Editing a nanobody against BamE

The target is outer membrane protein assembly factor BamE from Ignavibacteria, possibly just one domain of it.

Target sequence: MKVFFIAVLFLSVSLSAQNKITKQEYDSQYDSLLKAKETLLSQKEELKKEINLLEDKKEELEQKLQDCLPSFFIKKYGREIGNRIAAGRVWTGMTEEMLLDSYGKPDKVNRNKEKWGTFAQYYYGKIIFFFRDGKLIEWEEKK

Starting nanobody, numbered sequentially along the chain: DVQLQASGGGSVQAGGSLRLSCVASQNLYRNYILGWYRQVPGSQRERVALIWKRMIALAGSVEGRFTISRDNAKNSIYLQMNNLKPEDSAVYYCRATRNEEYWGQGTQVTVSS

The two are predicted to dock like this:
Amino acid sequence: MKVFFIAVLFLSVSLSAQNKITKQEYDSQYDSLLKAKETLLSQKEELKKEINLLEDKKEELEQKLQDCLPSFFIKKYGREIGNRIAAGRVWTGMTEEMLLDSYGKPDKVNRNKEKWGTFAQYYYGKIIFFFRDGKLIEWEEKK
Amino acid sequence: DVQLQASGGGSVQAGGSLRLSCVASQNLYRNYILGWYRQVPGSQRERVALIWKRMIALAGSVEGRFTISRDNAKNSIYLQMNNLKPEDSAVYYCRATRNEEYWGQGTQVTVSS
Repeated sequence: MKVFFIAVLFLSVSLSAQNKITKQEYDSQYDSLLKAKETLLSQKEELKKEINLLEDKKEELEQKLQDCLPSFFIKKYGREIGNRIAAGRVWTGMTEEMLLDSYGKPDKVNRNKEKWGTFAQYYYGKIIFFFRDGKLIEWEEKK
Repeated sequence: DVQLQASGGGSVQAGGSLRLSCVASQNLYRNYILGWYRQVPGSQRERVALIWKRMIALAGSVEGRFTISRDNAKNSIYLQMNNLKPEDSAVYYCRATRNEEYWGQGTQVTVSS
């Protein structure tokens, strides 16, 4: 009984509020919401542009930093492998350390230890690197 | 919406070289995955080269012969193809993707023995 009366009163108040809205008020509220939507969509597009420009600049600076260290990688890994790392190359058999030296910290790493080997997956954005026993065996683009 | 225009294909003798160009209608940020693919009639497209940020991956069959590069100031990516072989004959497509995928119209490469 009390719960039913509360529900009926709540419903009556809601219906009264709807009946008080004139066509002019509805049209005004609708127009205001459309303008707000257009503004938010415009702000969203501007933020997307800013994010893209900042990401591009970050990647450019990271590339320039890596271009300054080719002799370091040559000393660490020798001329052939060092040059591959300095150039950003990916190849079957590269080590996990070589991947980290080339691309830095991954977004995520999964590891599985099985009887037939130790496996790792390194996530860099949409690219996944697949390792077996510390050696790269393949990579793929998600989706 | 990004539009890609591929060019630079043609006919060449085995051992020759070609340079493919792909020009985008707008800025190709470094976080785009850019690449070249090729297709022989009756087969699926195969990846030839990929560049993403500083990462460069080449198909094993073109390793040491092909080079991929980008020029962000010109909104362009390139495929330098050296020591061409008859099996490299195909239609070559450039590709760019970040959230959506964009393809060039293709350019024919024909290598005669």

All structures and outcomes here are computed, and none has been measured in an experiment.

The first mutant makes Y29->E and I33->P in the nanobody's CDR1. Y29 rests against the target's N52, L53 and D56, and I33 against its K126 and E141. Predicted affinity decreases sharply, and no reliable binding position emerges. Glutamate may be repelled by D56, or proline may distort the backbone. The starting design remains the template, the best design so far, on which each mutant is built.

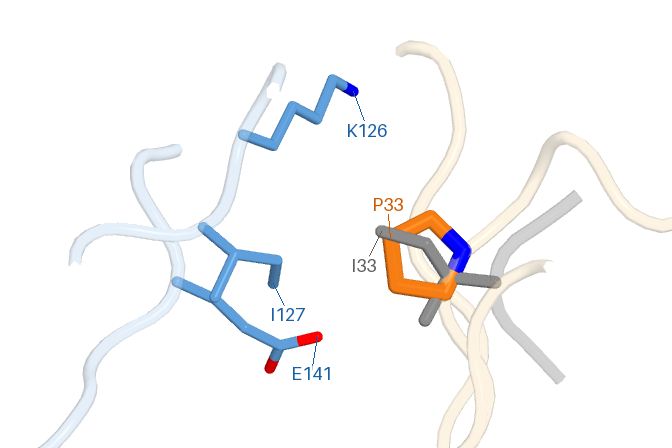
I33->P beside target K126, I127 and E141, with the old side chain gray, the new one orange and the target blue. Dashes in these pictures mark polar contacts in a single prediction; only those that persist from model to model count as bonds in the text.

Next, Y29->I is paired with R98->N in CDR3. Y29 lies on the target's N52, L53 and D56, while R98 hydrogen-bonds to N52 and, through its backbone, to K126. Predicted affinity is about unchanged, and the template stays. I29 makes no lasting contact, but N98 keeps the backbone bond, and the nanobody's L50 and N99 pick up target E141 and K126. These gains may offset the losses.

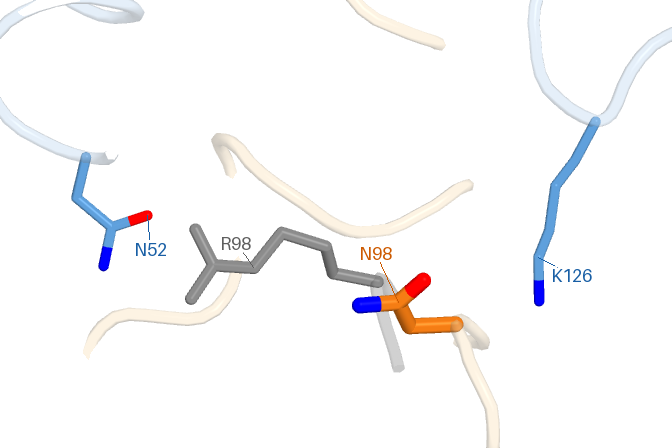
R98->N with target N52 and K126.

R95->I replaces a CDR3 arginine that forms a salt bridge with target E141. This is expected to hurt badly, and the complex cannot be modelled with confidence. Isoleucine is short and uncharged, so it probably leaves the glutamate without its partner.

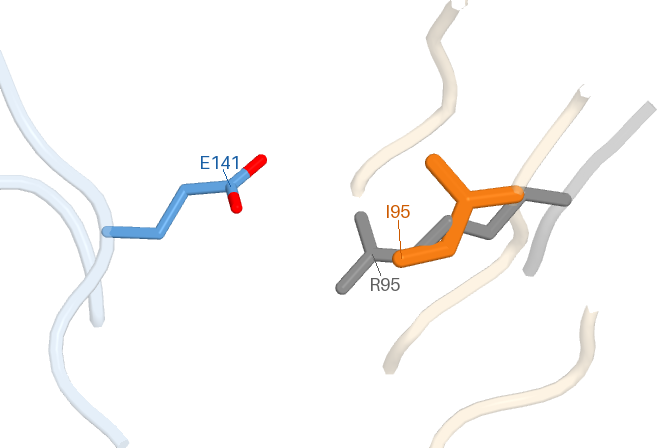
R95->I with target E141.

N31->G in CDR1 comes with R54->P in CDR2. N31 hydrogen-bonds to target E55. R54 lies along target Q63, Q66 and Y103 and hydrogen-bonds to S102, including its backbone. The result is a large decrease in predicted affinity, with no dependable placement. Neither new side chain can supply those bonds, and both edits change backbone flexibility, so either could be responsible.

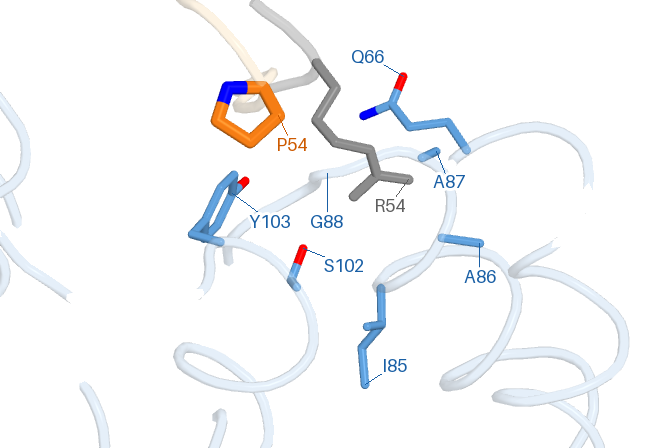
R54->P near target Q66, I85 to G88, S102 and Y103.

Another mutant combines R54->I with I56->L. R54 bonds to target S102, while I56 touches R89 and pairs its backbone with G88 and V90. Predicted affinity decreases steeply, and the nanobody's position is uncertain. Leucine can still offer backbone bonds, whereas isoleucine cannot imitate arginine's polar tip. That makes the loss of R54 the likelier cause, though it is not tested alone.

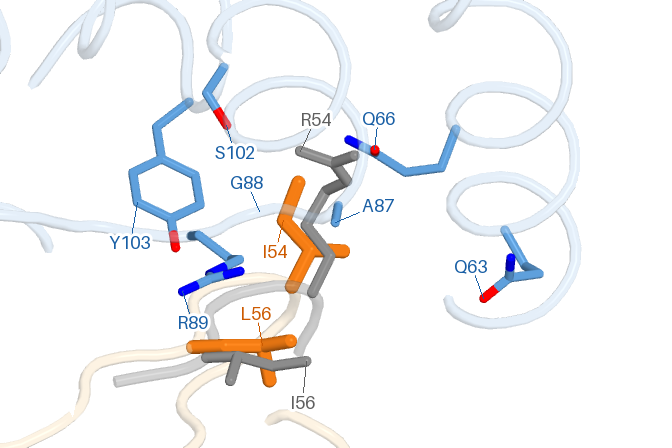
R54->I and I56->L among target Q63, Q66, A87 to R89, S102 and Y103.

A57->L enlarges a CDR2 residue that touches only target W139. The edit is expected to help, and this mutant becomes the template. L57 reaches V90, I127 and F129 as well as W139, while the nanobody's M55 trades target V90 and I127 for Y124. Leucine appears to fill a hydrophobic hollow that alanine leaves mostly empty.

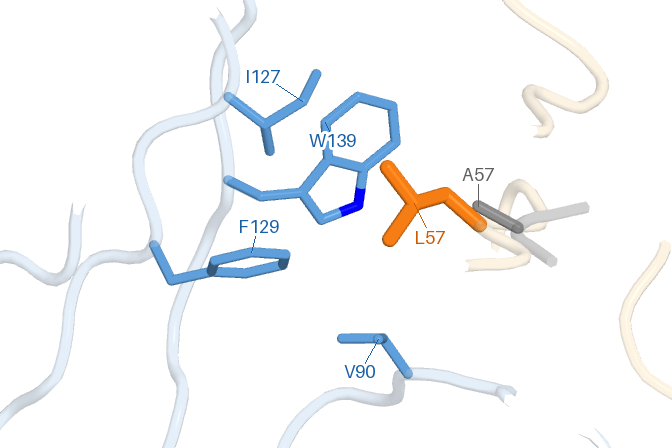
A57->L with target V90, I127, F129 and W139.

L57->V and L58->Y change neighbors in CDR2. L57 sits among target V90, I127, F129 and W139, and L58 only grazes R89. Predicted affinity decreases. Y58 settles against R89, but V57 no longer reaches I127 or F129, and the nanobody's R54 loses a hydrogen bond to target S102. Valine is plausibly too short for the hollow, although the tyrosine may contribute to the drop.

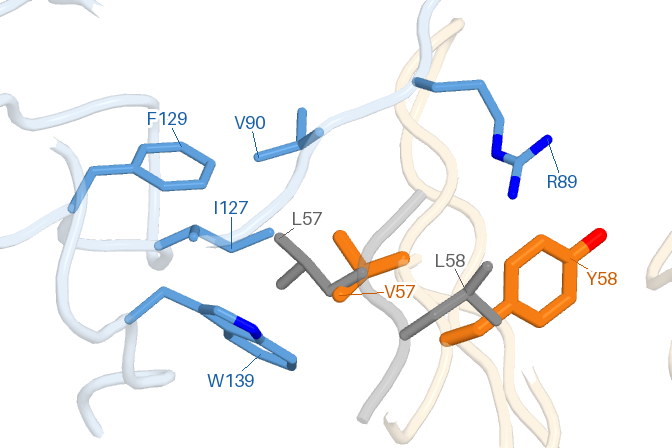
L57->V and L58->Y with target R89, V90, I127, F129 and W139.

W52->S and L57->I are tried together, both in CDR2. W52 covers target Y124, G125 and I127, and L57 occupies the hollow next door. The pair is expected to hurt. S52 has no consistent contact, and I57 keeps V90, F129 and W139 but misses I127. Both edits withdraw from I127, so the likely cost is less buried hydrophobic surface.

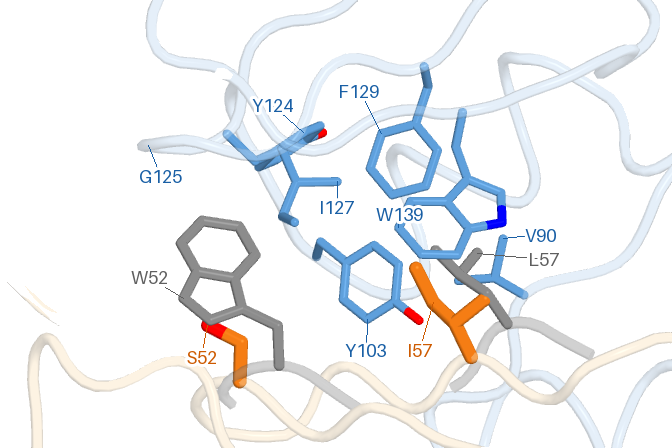
W52->S and L57->I with target residues including Y124, I127 and W139.

W52->V joins R95->L, swapping the ring over target Y124, G125 and I127 and the arginine paired with E141. Predicted affinity decreases greatly, leaving no trustworthy model of the complex. Since replacing R95 alone has a similar effect, the missing salt bridge could be explanation enough, and the valine's role is unclear.

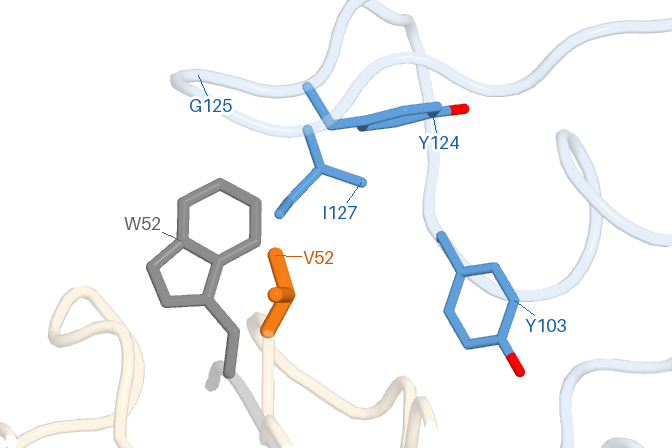
W52->V with target Y103, Y124, G125 and I127.

Now W52->Y is combined with I56->L. W52 contacts target Y124, G125 and I127, and I56 leans on R89 while bonding to the G88 and V90 backbone. Predicted affinity increases, so both edits enter the template. Y52 lies across G125, K126 and I127, and L56 keeps the backbone bonds and adds packing against G88. The nanobody's R30 gains a salt bridge to target D56, its M55 regains I127, and its framework E63 meets W91. The loop may fit more snugly, but neither edit can be credited alone.

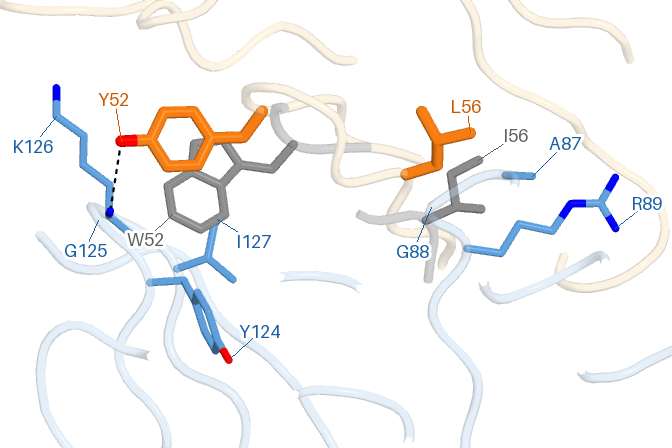
W52->Y and I56->L with target A87 to R89 and Y124 to I127.

Y52->L exchanges the ring on target G125, K126 and I127 for a branched side chain. It is expected to hurt. L52 holds only I127, and the nanobody's M55 and L56 lose packing on target I127 and G88, despite some new contacts elsewhere. A flat ring probably covers this stretch better than leucine can.

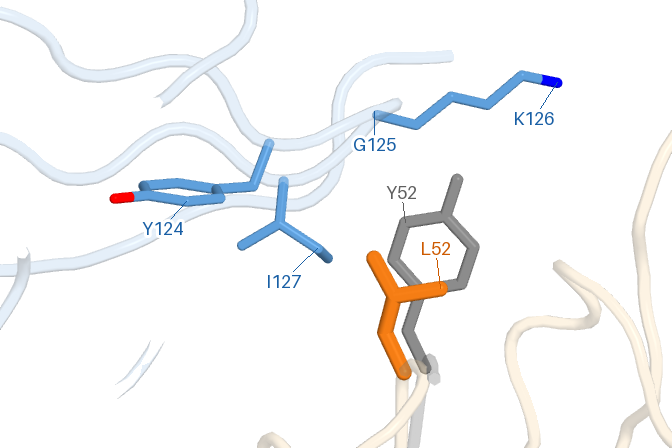
Y52->L with target Y124 to I127.

L50->I and L56->P both fall in CDR2. L50 touches target W139, while L56 bonds to the G88 and V90 backbone and rests on G88 and R89. Predicted affinity decreases. I50 still meets W139, but P56 merely touches G88, and the backbone bonds are gone. Proline has no amide hydrogen to donate, which makes it the main suspect.

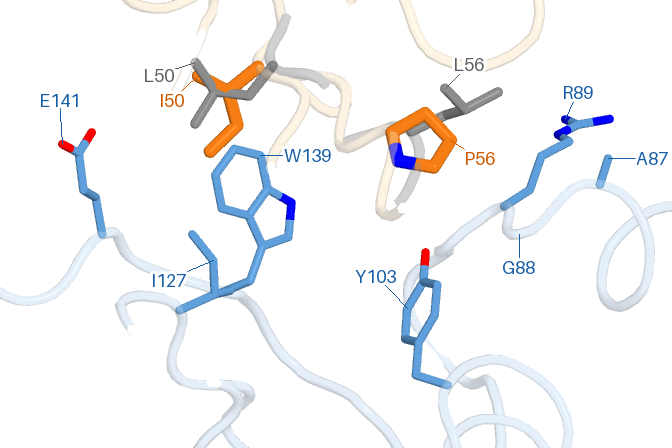
L50->I and L56->P with target residues including G88, R89 and W139.

Y52->Q puts a flexible polar side chain in place of the ring spanning target G125, K126 and I127. The change is expected to hurt. Q52 keeps I127 and hydrogen-bonds to the Y124 backbone, but leaves G125 and K126, and the nanobody's M55 again slips off I127. The new bond apparently cannot repay the lost coverage.

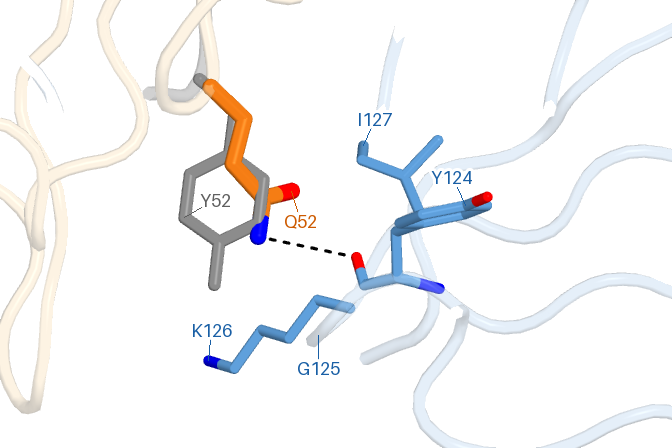
Y52->Q with target Y124 to I127.

Y52->F is paired with M55->K. Y52 lies on target G125, K126 and I127, and M55 nestles among Y103, Y124, I127 and F129. Predicted affinity decreases dramatically, and no convincing bound arrangement appears. Burying a lysine charge in that aromatic, greasy patch is the likely problem, though losing the tyrosine hydroxyl may also matter.

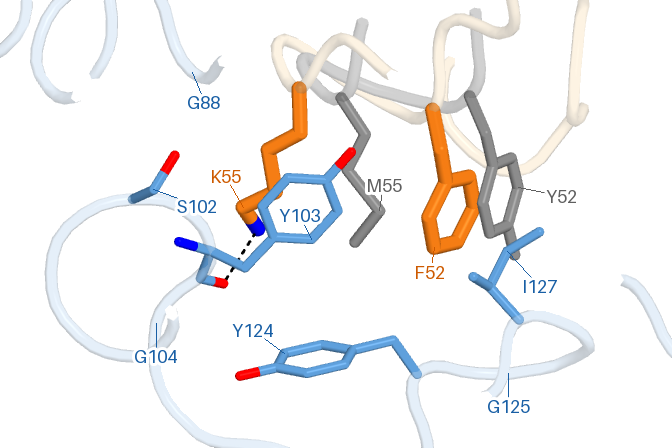
Y52->F and M55->K with target G88, S102 to G104, Y124, G125 and I127.

R30->Y and I33->V return to CDR1. R30 touches target E59 and holds D56 by a salt bridge and a backbone hydrogen bond, while I33 contacts K126 and E141. Together they are expected to help, and both are kept. Y30 leaves D56, lies against E59 and hydrogen-bonds to Q63, and V33 retains only K126. The nanobody's N31 lets go of target E55, but its K53 gains a salt bridge to E59, and its R54 adds Q63 and the I85 backbone. Better seating of CDR2 may explain the gain, though the edits' separate shares are unknown.

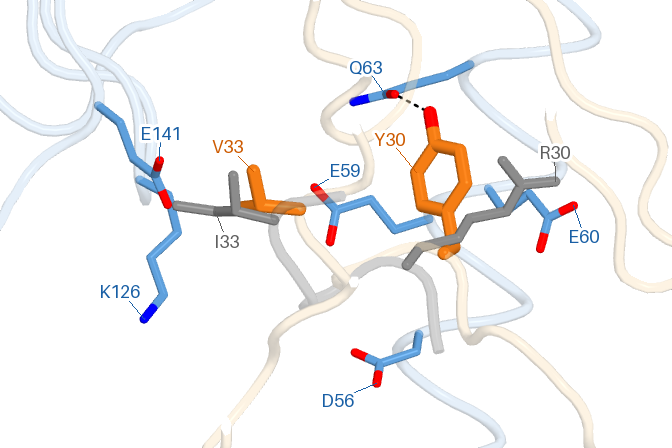
R30->Y and I33->V with target D56, E59, E60, Q63, K126 and E141.

That mutant is the best overall, carrying R30->Y, I33->V, W52->Y, I56->L and A57->L. Its predicted affinity is far above that of the start, and its interface is modelled with moderate confidence.

Final nanobody: DVQLQASGGGSVQAGGSLRLSCVASQNLYYNYVLGWYRQVPGSQRERVALIYKRMLLLAGSVEGRFTISRDNAKNSIYLQMNNLKPEDSAVYYCRATRNEEYWGQGTQVTVSS

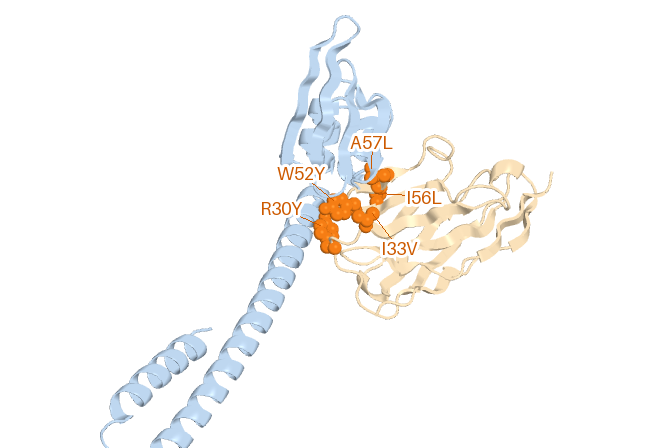
The final complex, with the target pale blue, the nanobody pale orange and the changed side chains as orange spheres.

Against BamE, the predictions favor a binder whose CDR2 carries most of the interface. They favor leucine at 57 for the hollow lined by target V90, I127, F129 and W139, methionine at 55 for the adjoining aromatic patch, and a ring such as tyrosine at 52 across target G125 to I127. Position 56 suits a residue like leucine that can pair its backbone with target G88.

Around that core, the favored binder has R95 opposite target E141, K53 opposite E59, and R54 bonding to S102 and the nearby backbone. In CDR1, Y30 and V33 do well as a pair, while Y29 and the CDR3 residue R98 appear more replaceable. The clearest things to avoid are removing the charge at 95 and trading the ring at 52 for leucine or glutamine. On evidence from paired edits, the predictions also disfavor replacing R54, lysine at 55, valine at 57, and proline at 33, 54 or 56.